Engineer: The starting design is a 75-residue minibinder against KefG, the glutathione-regulated potassium-efflux system ancillary protein from Segatella.

Target: MAKVLLVIGHSYQDYSVANKEIVKQLTEAIPGVEVDNLAELYPDFKIDIQAEQQKLLQADIIIVQSPLFWYSMSALTMRWWEETFAHGWAYGSTGTALKGKKIIFGITAGAPTEIYQGGNLGITDQDILNRFKVSAVFCNMEYLGGVFTGGLLNAGSGHLSEAAARAVQEHVDKIVKLIR

Starting design: MSLDDFLDDLEKAKNLHEAREVVEALVKYYGEAYDENGGDEEQLEDYDDDVREFIKEAAKKFGVDEYLLADMFIN

Folding the sequences together gives this model.
Amino acid sequence: MAKVLLVIGHSYQDYSVANKEIVKQLTEAIPGVEVDNLAELYPDFKIDIQAEQQKLLQADIIIVQSPLFWYSMSALTMRWWEETFAHGWAYGSTGTALKGKKIIFGITAGAPTEIYQGGNLGITDQDILNRFKVSAVFCNMEYLGGVFTGGLLNAGSGHLSEAAARAVQEHVDKIVKLIR
Amino acid sequence: MSLDDFLDDLEKAKNLHEAREVVEALVKYYGEAYDENGGDEEQLEDYDDDVREFIKEAAKKFGVDEYLLADMFIN
């Protein structure tokens, strides 16, 4: 049975009911998943590099779940990647630690999903996910896919509307399908 | 309280950081109101529409894209 690490990059836990529900449903659907909540561990952005590298080494599949901020993952998630995926460990001539590990990206957005599909912004959800794919493949990881879900604007109300709840369920189902 | 009260606070906000604080207060208020009233889906949809309107007004005030702001404030 594959060991799964769920890395949570959402920085504002109190405002993201959608993120909380995604995490809850993923942990229910993936028995034994290890949850790596970056905001709980590193509110000061000081990454414990060795601890994070050990979590990655122990995993067969990594799920990185992050909000979309500035058309990228959150600053905390990007800081985690920058610090943890070190030269000589994750990449470079001797950097083989992650070779063959599988990775999935889950991205949520406040704007409607359609905004990222029509090209009006000059960037699409697939353009965004492809950047994360390139980073993972550069570290010799196997990219299983990315899931992009918009319209999650009410994350801070403490409650999910029916539409938001369906979007979360679909988001989770797509991620779980990529694991299988 | 109503959306107009929070929009009045937005008018006083000097920057996006202060505007974010106002929307956080709005969302908290709506969450509490939903809990007190035993809420339903129509109420949550009304709250969602109000938050979208707030984001639109904040975007207009500060000259930023409303969809970028929606992603940044409460995603």

How does it sit?

Analyst: The binder meets mostly target loops. Its helix 2 runs past target Y12, Y15 and G156 to H159, while helix 3 touches L153, H159 and S161. Helix 4 and the terminal N75 lie against target W70, Y71 and the stretch from T108 to Y116. All structures and outcomes here are computed predictions, not laboratory measurements.

Engineer: The first round is L44->F, in binder helix 3, where the leucine rests against target H159 and S161. What happens?

Analyst: The modelled interface deteriorates. The variant has no reliable placement, so its contacts can't be read. The ring may be too bulky for this spot.

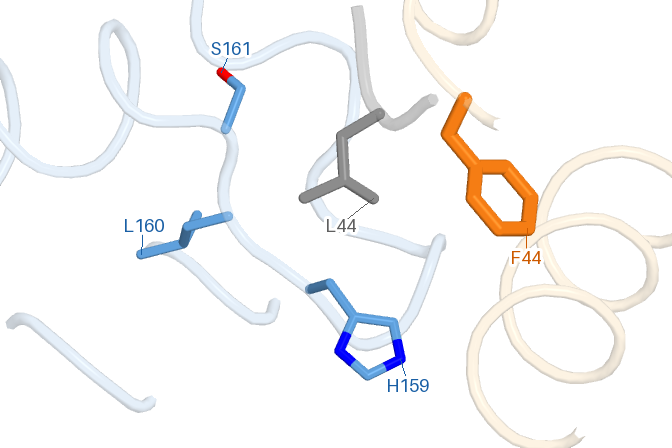
Binder L44->F laid onto the earlier pose near target H159, L160 and S161, with the old side chain gray, the new one orange and target residues blue. Throughout, dashed lines are the polar contacts of just the one model drawn; only those that persist from model to model count as bonds in the text.

Engineer: What about E24->Y in helix 2? The glutamate lies against target Y15 and hydrogen-bonds to it.

Analyst: The predicted effect is positive, and Y24 is carried forward. It packs against Y15 without the hydrogen bond, which suggests that nonpolar surface suits this target ring. Binder E41 and Y47 also pick up contacts with target S161 and S157, respectively.

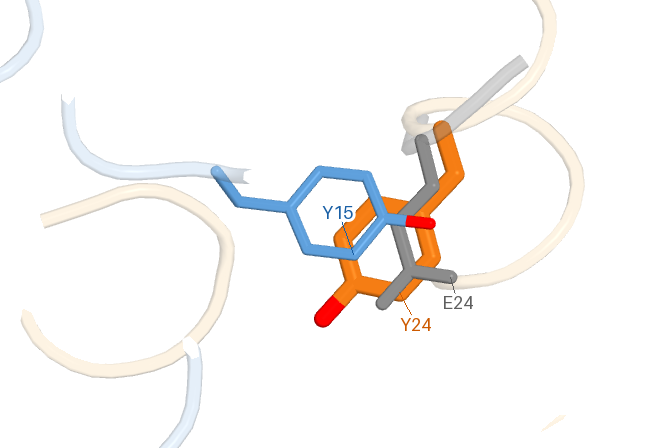
Binder E24->Y beside target Y15.

Engineer: Next is Y67->V in helix 4, where the tyrosine covers target A111, P112 and I115.

Analyst: That swap is predicted to be harmful, and it leaves the binder's position uncertain. Valine probably can't reach across the nonpolar patch that the ring spans.

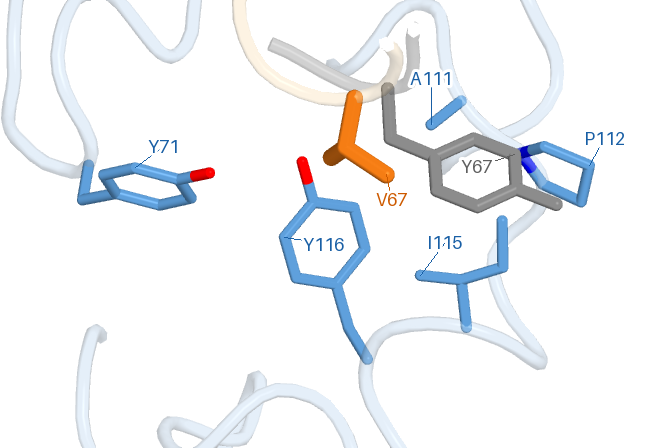
Binder Y67->V with target Y71, A111, P112, I115 and Y116.

Engineer: Binder L68, next door, sits against target W70 and Y71. How does L68->F fare?

Analyst: The modelled interface improves, so F68 stays. It meets the same aromatic residues, plausibly with a broader, flatter face. Binder M72 also gains a contact with target F69, and binder V27 with S157.

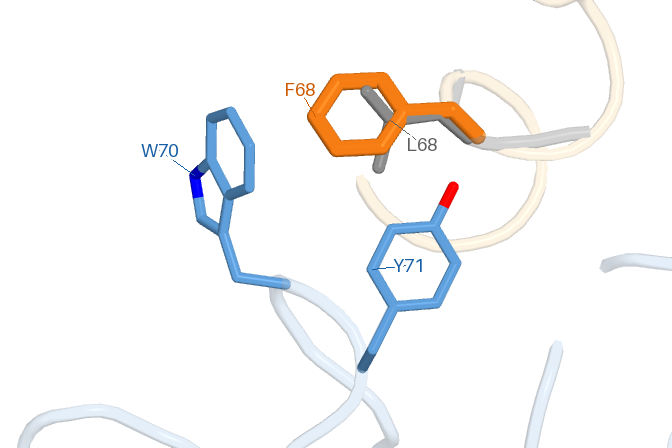
Binder L68->F beside target W70 and Y71.

Engineer: Now helix 4 takes M72->Q and I74->L together. The methionine touches target F69 and W70, and the isoleucine touches target L153.

Analyst: The pair is predicted to be helpful, and both join the best design so far. Q72 remains against F69 and hydrogen-bonds to the W70 backbone, something methionine is poorly equipped for. L74 makes a backbone hydrogen bond to target N154. Either swap could be responsible, since they arrive together.

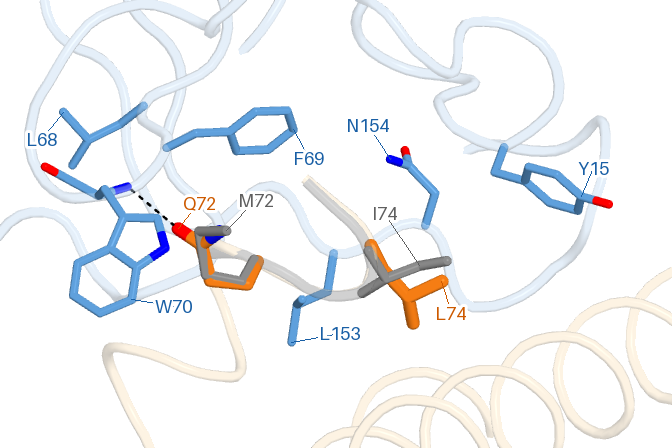
Binder M72->Q and I74->L among target Y15, L68, F69, W70, L153 and N154.

Engineer: In helix 3, Y47 now only grazes target A155. What does Y47->D do?

Analyst: It is predicted to be harmless but no real gain, so Y47 remains. Aspartate is just as marginal against A155, while binder Y34 adds a contact with target S157. Such different side chains faring alike suggests that this position contributes little.

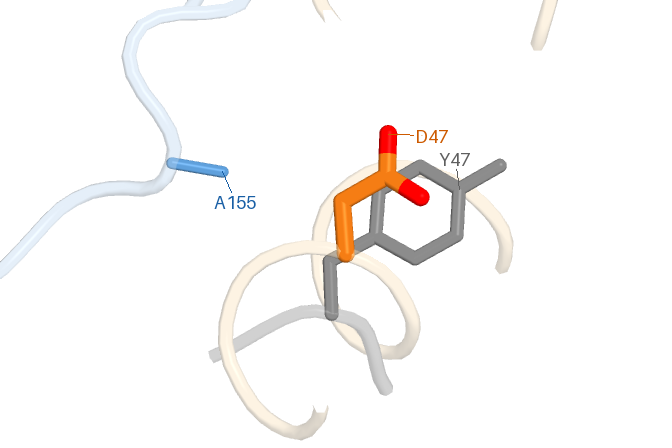
Binder Y47->D near target A155.

Engineer: And L74->F, at the binder residue whose backbone bonds to target N154?

Analyst: The predicted effect is negative. F74 leans on target L153, and the bond to N154 is gone. The larger ring may push the binder backbone out of position.

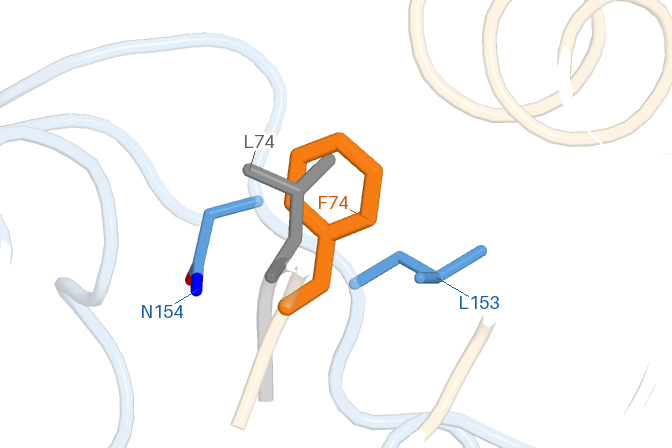
Binder L74->F with target L153 and N154.

Engineer: The next round is E41->D in helix 3. The glutamate makes only glancing contact with target S161 and E162.

Analyst: The modelled interface is about as good as before, and E41 is retained. D41 packs against both residues and bonds to the E162 backbone, but its negative charge is close to that of E162. Those effects may cancel.

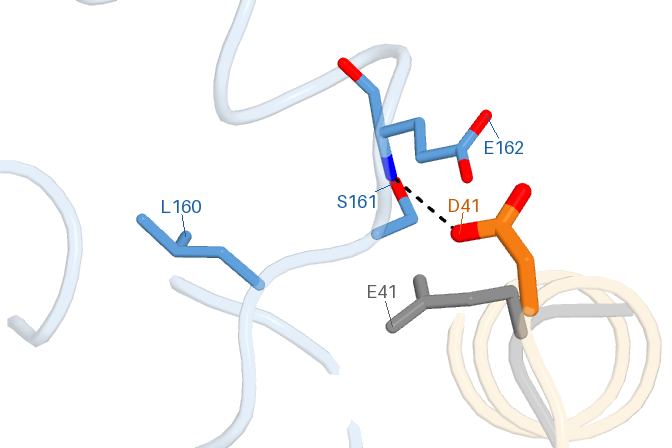
Binder E41->D near target L160, S161 and E162.

Engineer: What about D71->E in helix 4? The aspartate hydrogen-bonds to target Y116 and to the backbone of G110 and A111.

Analyst: The modelled interface deteriorates. E71 keeps those bonds and adds packing on target L68 and A109, and binder R52 bonds to the G110 backbone. However, binder A70 loses G110, and binder Q72 loses F69 and W70. The extra methylene seems to preserve the acid's bonds at its neighbours' expense.

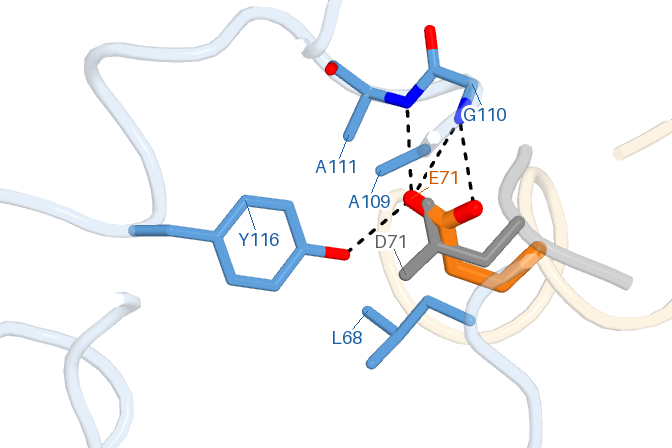
Binder D71->E among target L68, A109, G110, A111 and Y116.

Engineer: D48->E makes the same extension in helix 3, where the aspartate hydrogen-bonds to target S161.

Analyst: This swap is predicted to be helpful and is kept. E48 gives up that bond and rests against target A155. Elsewhere, binder R52 bonds to the target G110 backbone, binder V27 meets N154, and binder D71 packs against Y116. The benefit may come from this wider settling.

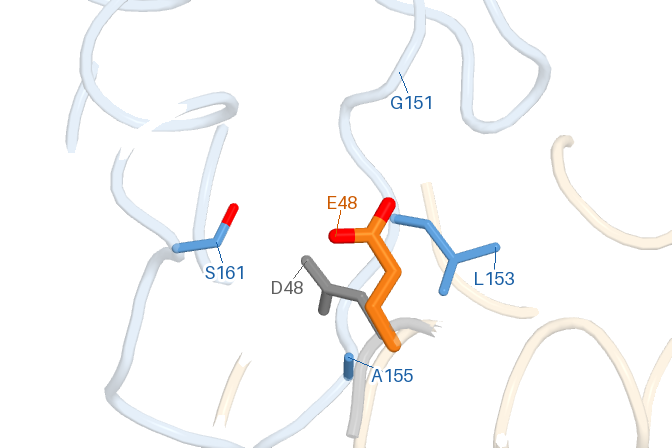
Binder D48->E with target G151, L153, A155 and S161.

Engineer: Back in helix 4, F68 lies against target W70 and Y71. What comes of F68->A?

Analyst: The predicted effect is negative. Alanine only brushes Y71, binder A70 loses target G110, and binder Q72 loses its bond to W70. New contacts from binder I55 and N75 evidently don't compensate. Phenylalanine ranking above both leucine and alanine suggests that this aromatic patch favors broad coverage.

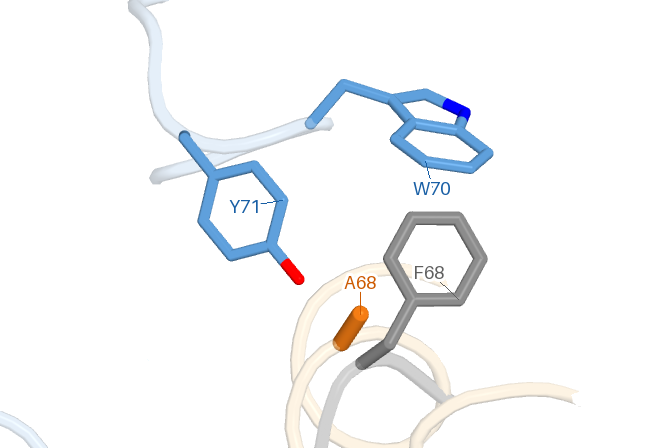
Binder F68->A beside target W70 and Y71.

Engineer: Next comes K28->D in helix 2, replacing a lysine that scarcely reaches target S157.

Analyst: The modelled interface improves, and D28 enters the best design so far. It hydrogen-bonds to target Y15 and S157 and packs against Y15, which binder V27 now touches too. A short carboxylate seems well placed to accept bonds from these hydroxyl-bearing residues.

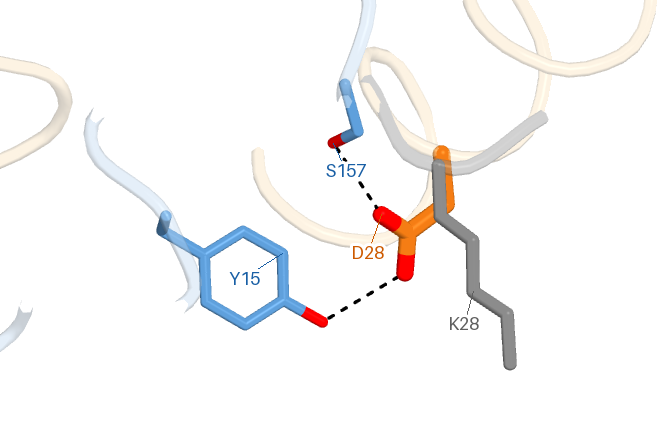
Binder K28->D with target Y15 and S157.

Engineer: Further along that helix, D35 hydrogen-bonds to target H159. Does D35->N matter?

Analyst: The predicted effect is neutral, so D35 stays. Asparagine makes a bond to H159 as well, and binder Y47 packs against target A155. The histidine apparently needs no charge on its partner.

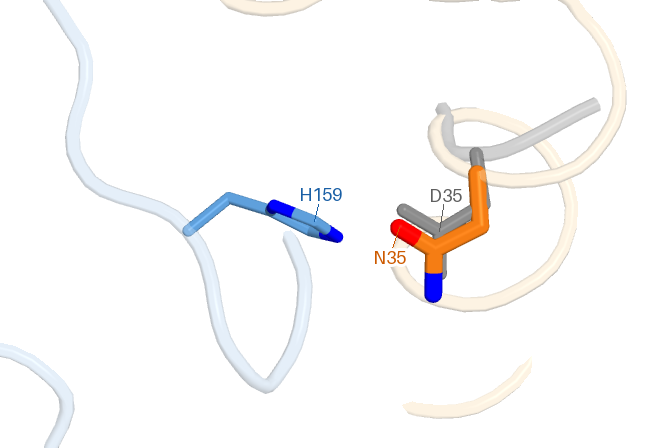
Binder D35->N beside target H159.

Engineer: This round combines V51->A in helix 3 with Q72->L in helix 4. The valine packs against target L153 and A155, while the glutamine touches F69 and bonds to the W70 backbone.

Analyst: The modelled interface deteriorates sharply. A51 keeps A155 but loses L153, and L72 hardly reaches F69 or W70, with no amide to make the bond. Binder D28 also loses target Y15, and binder V27 its backbone bond to S157, despite a few gains elsewhere. Lost packing and lost hydrogen bonding are both plausible causes, and the swaps can't be separated.

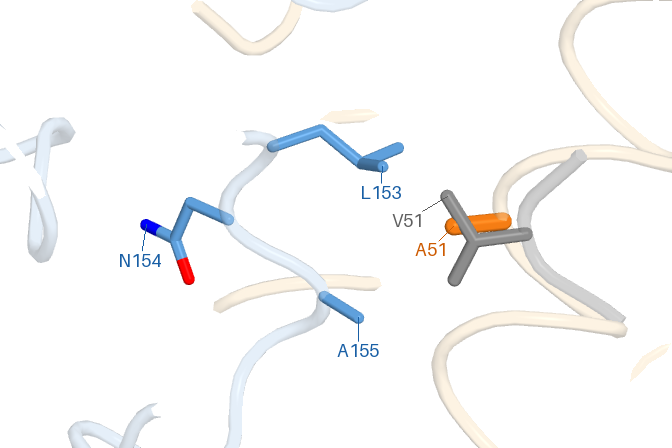
Binder V51->A near target L153, N154 and A155.

Engineer: What about Y24->I, where the binder's tyrosine rests on target Y15?

Analyst: It is predicted to be harmless, with no clear advantage, and Y24 remains. Isoleucine still packs against Y15, so nonpolar bulk seems sufficient without a ring. Binder V27 and D28 both lose Y15 at no evident cost, which suggests that D28's bond to it isn't essential.

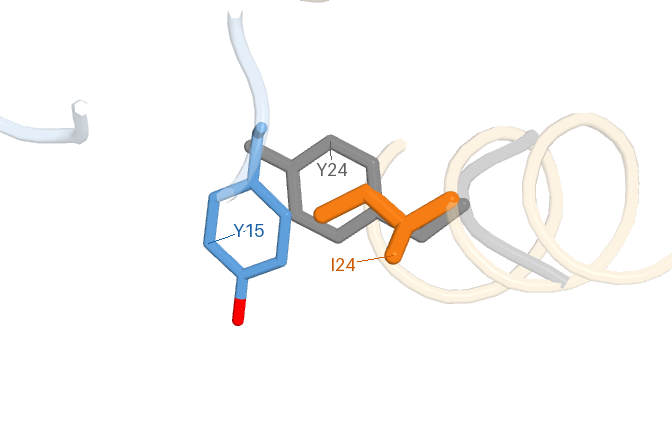
Binder Y24->I beside target Y15.

Engineer: Then there is V27->H in helix 2. The valine nestles against target Y15, N154 and A155, and its backbone bonds to that of S157.

Analyst: That is predicted to be harmful. H27 keeps the packing, adds target G156 and bonds to the N154 backbone, while binder E48 bonds to S161. But the backbone bond to S157 disappears, and binder D28 loses both Y15 and S157. The larger side chain probably disturbs how helix 2 meets this loop.

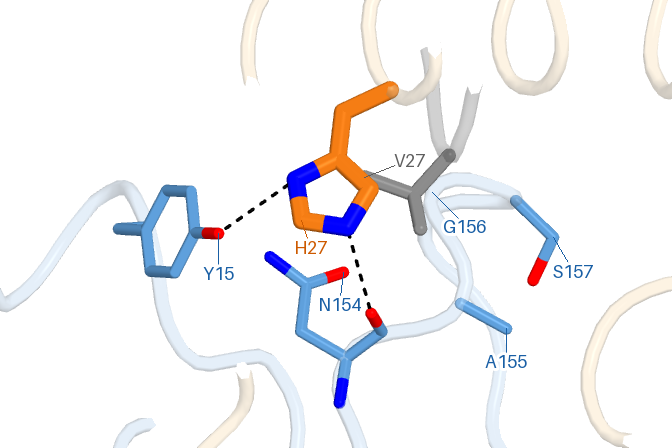
Binder V27->H among target Y15, N154, A155, G156 and S157.

Engineer: Which design comes out best overall?

Analyst: The one carrying E24->Y, K28->D, D48->E, L68->F, M72->Q and I74->L. Its modelled interface is far better than the starting one and is predicted with confidence.

Final design: MSLDDFLDDLEKAKNLHEAREVVYALVDYYGEAYDENGGDEEQLEDYEDDVREFIKEAAKKFGVDEYFLADQFLN

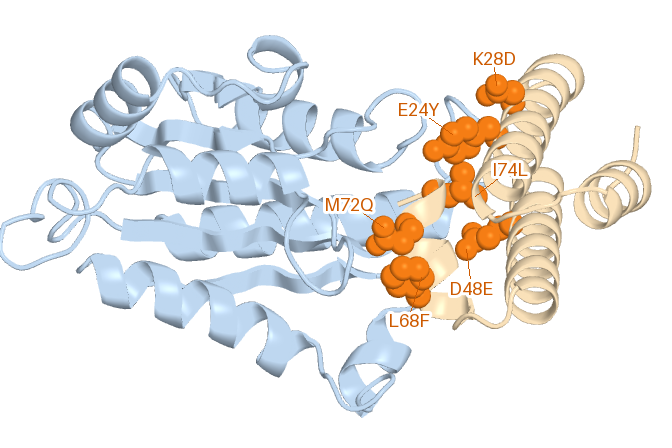
The whole final complex, with the target pale blue, the binder pale orange and the side chains that differ from the start as orange spheres.

Engineer: So what does this target want from a binder?

Analyst: On helix 4, the predictions favor large aromatics at binder 67 and 68, covering target A111, P112 and I115, and target W70 and Y71, respectively. They favor a short acid at 71 for the target's G110 and A111 backbone and Y116, and glutamine at 72 together with leucine at 74. Binder N75 adds hydrogen bonds around target T108, though no swap tests it.

On helix 2, they favor nonpolar bulk at 24 against target Y15, a compact valine at 27 and aspartate at 28 near target S157. Either an acid or an amide at 35 serves target H159. On helix 3, they favor leucine at 44 and glutamate at 48, while 41 and 47 tolerate the swaps tried.

The predictions argue against shrinking binder 67 or 68, lengthening 71, putting rings at 27, 44 or 74, and combining alanine at 51 with leucine at 72. Extra contacts at one position are not enough when its neighbours lose theirs.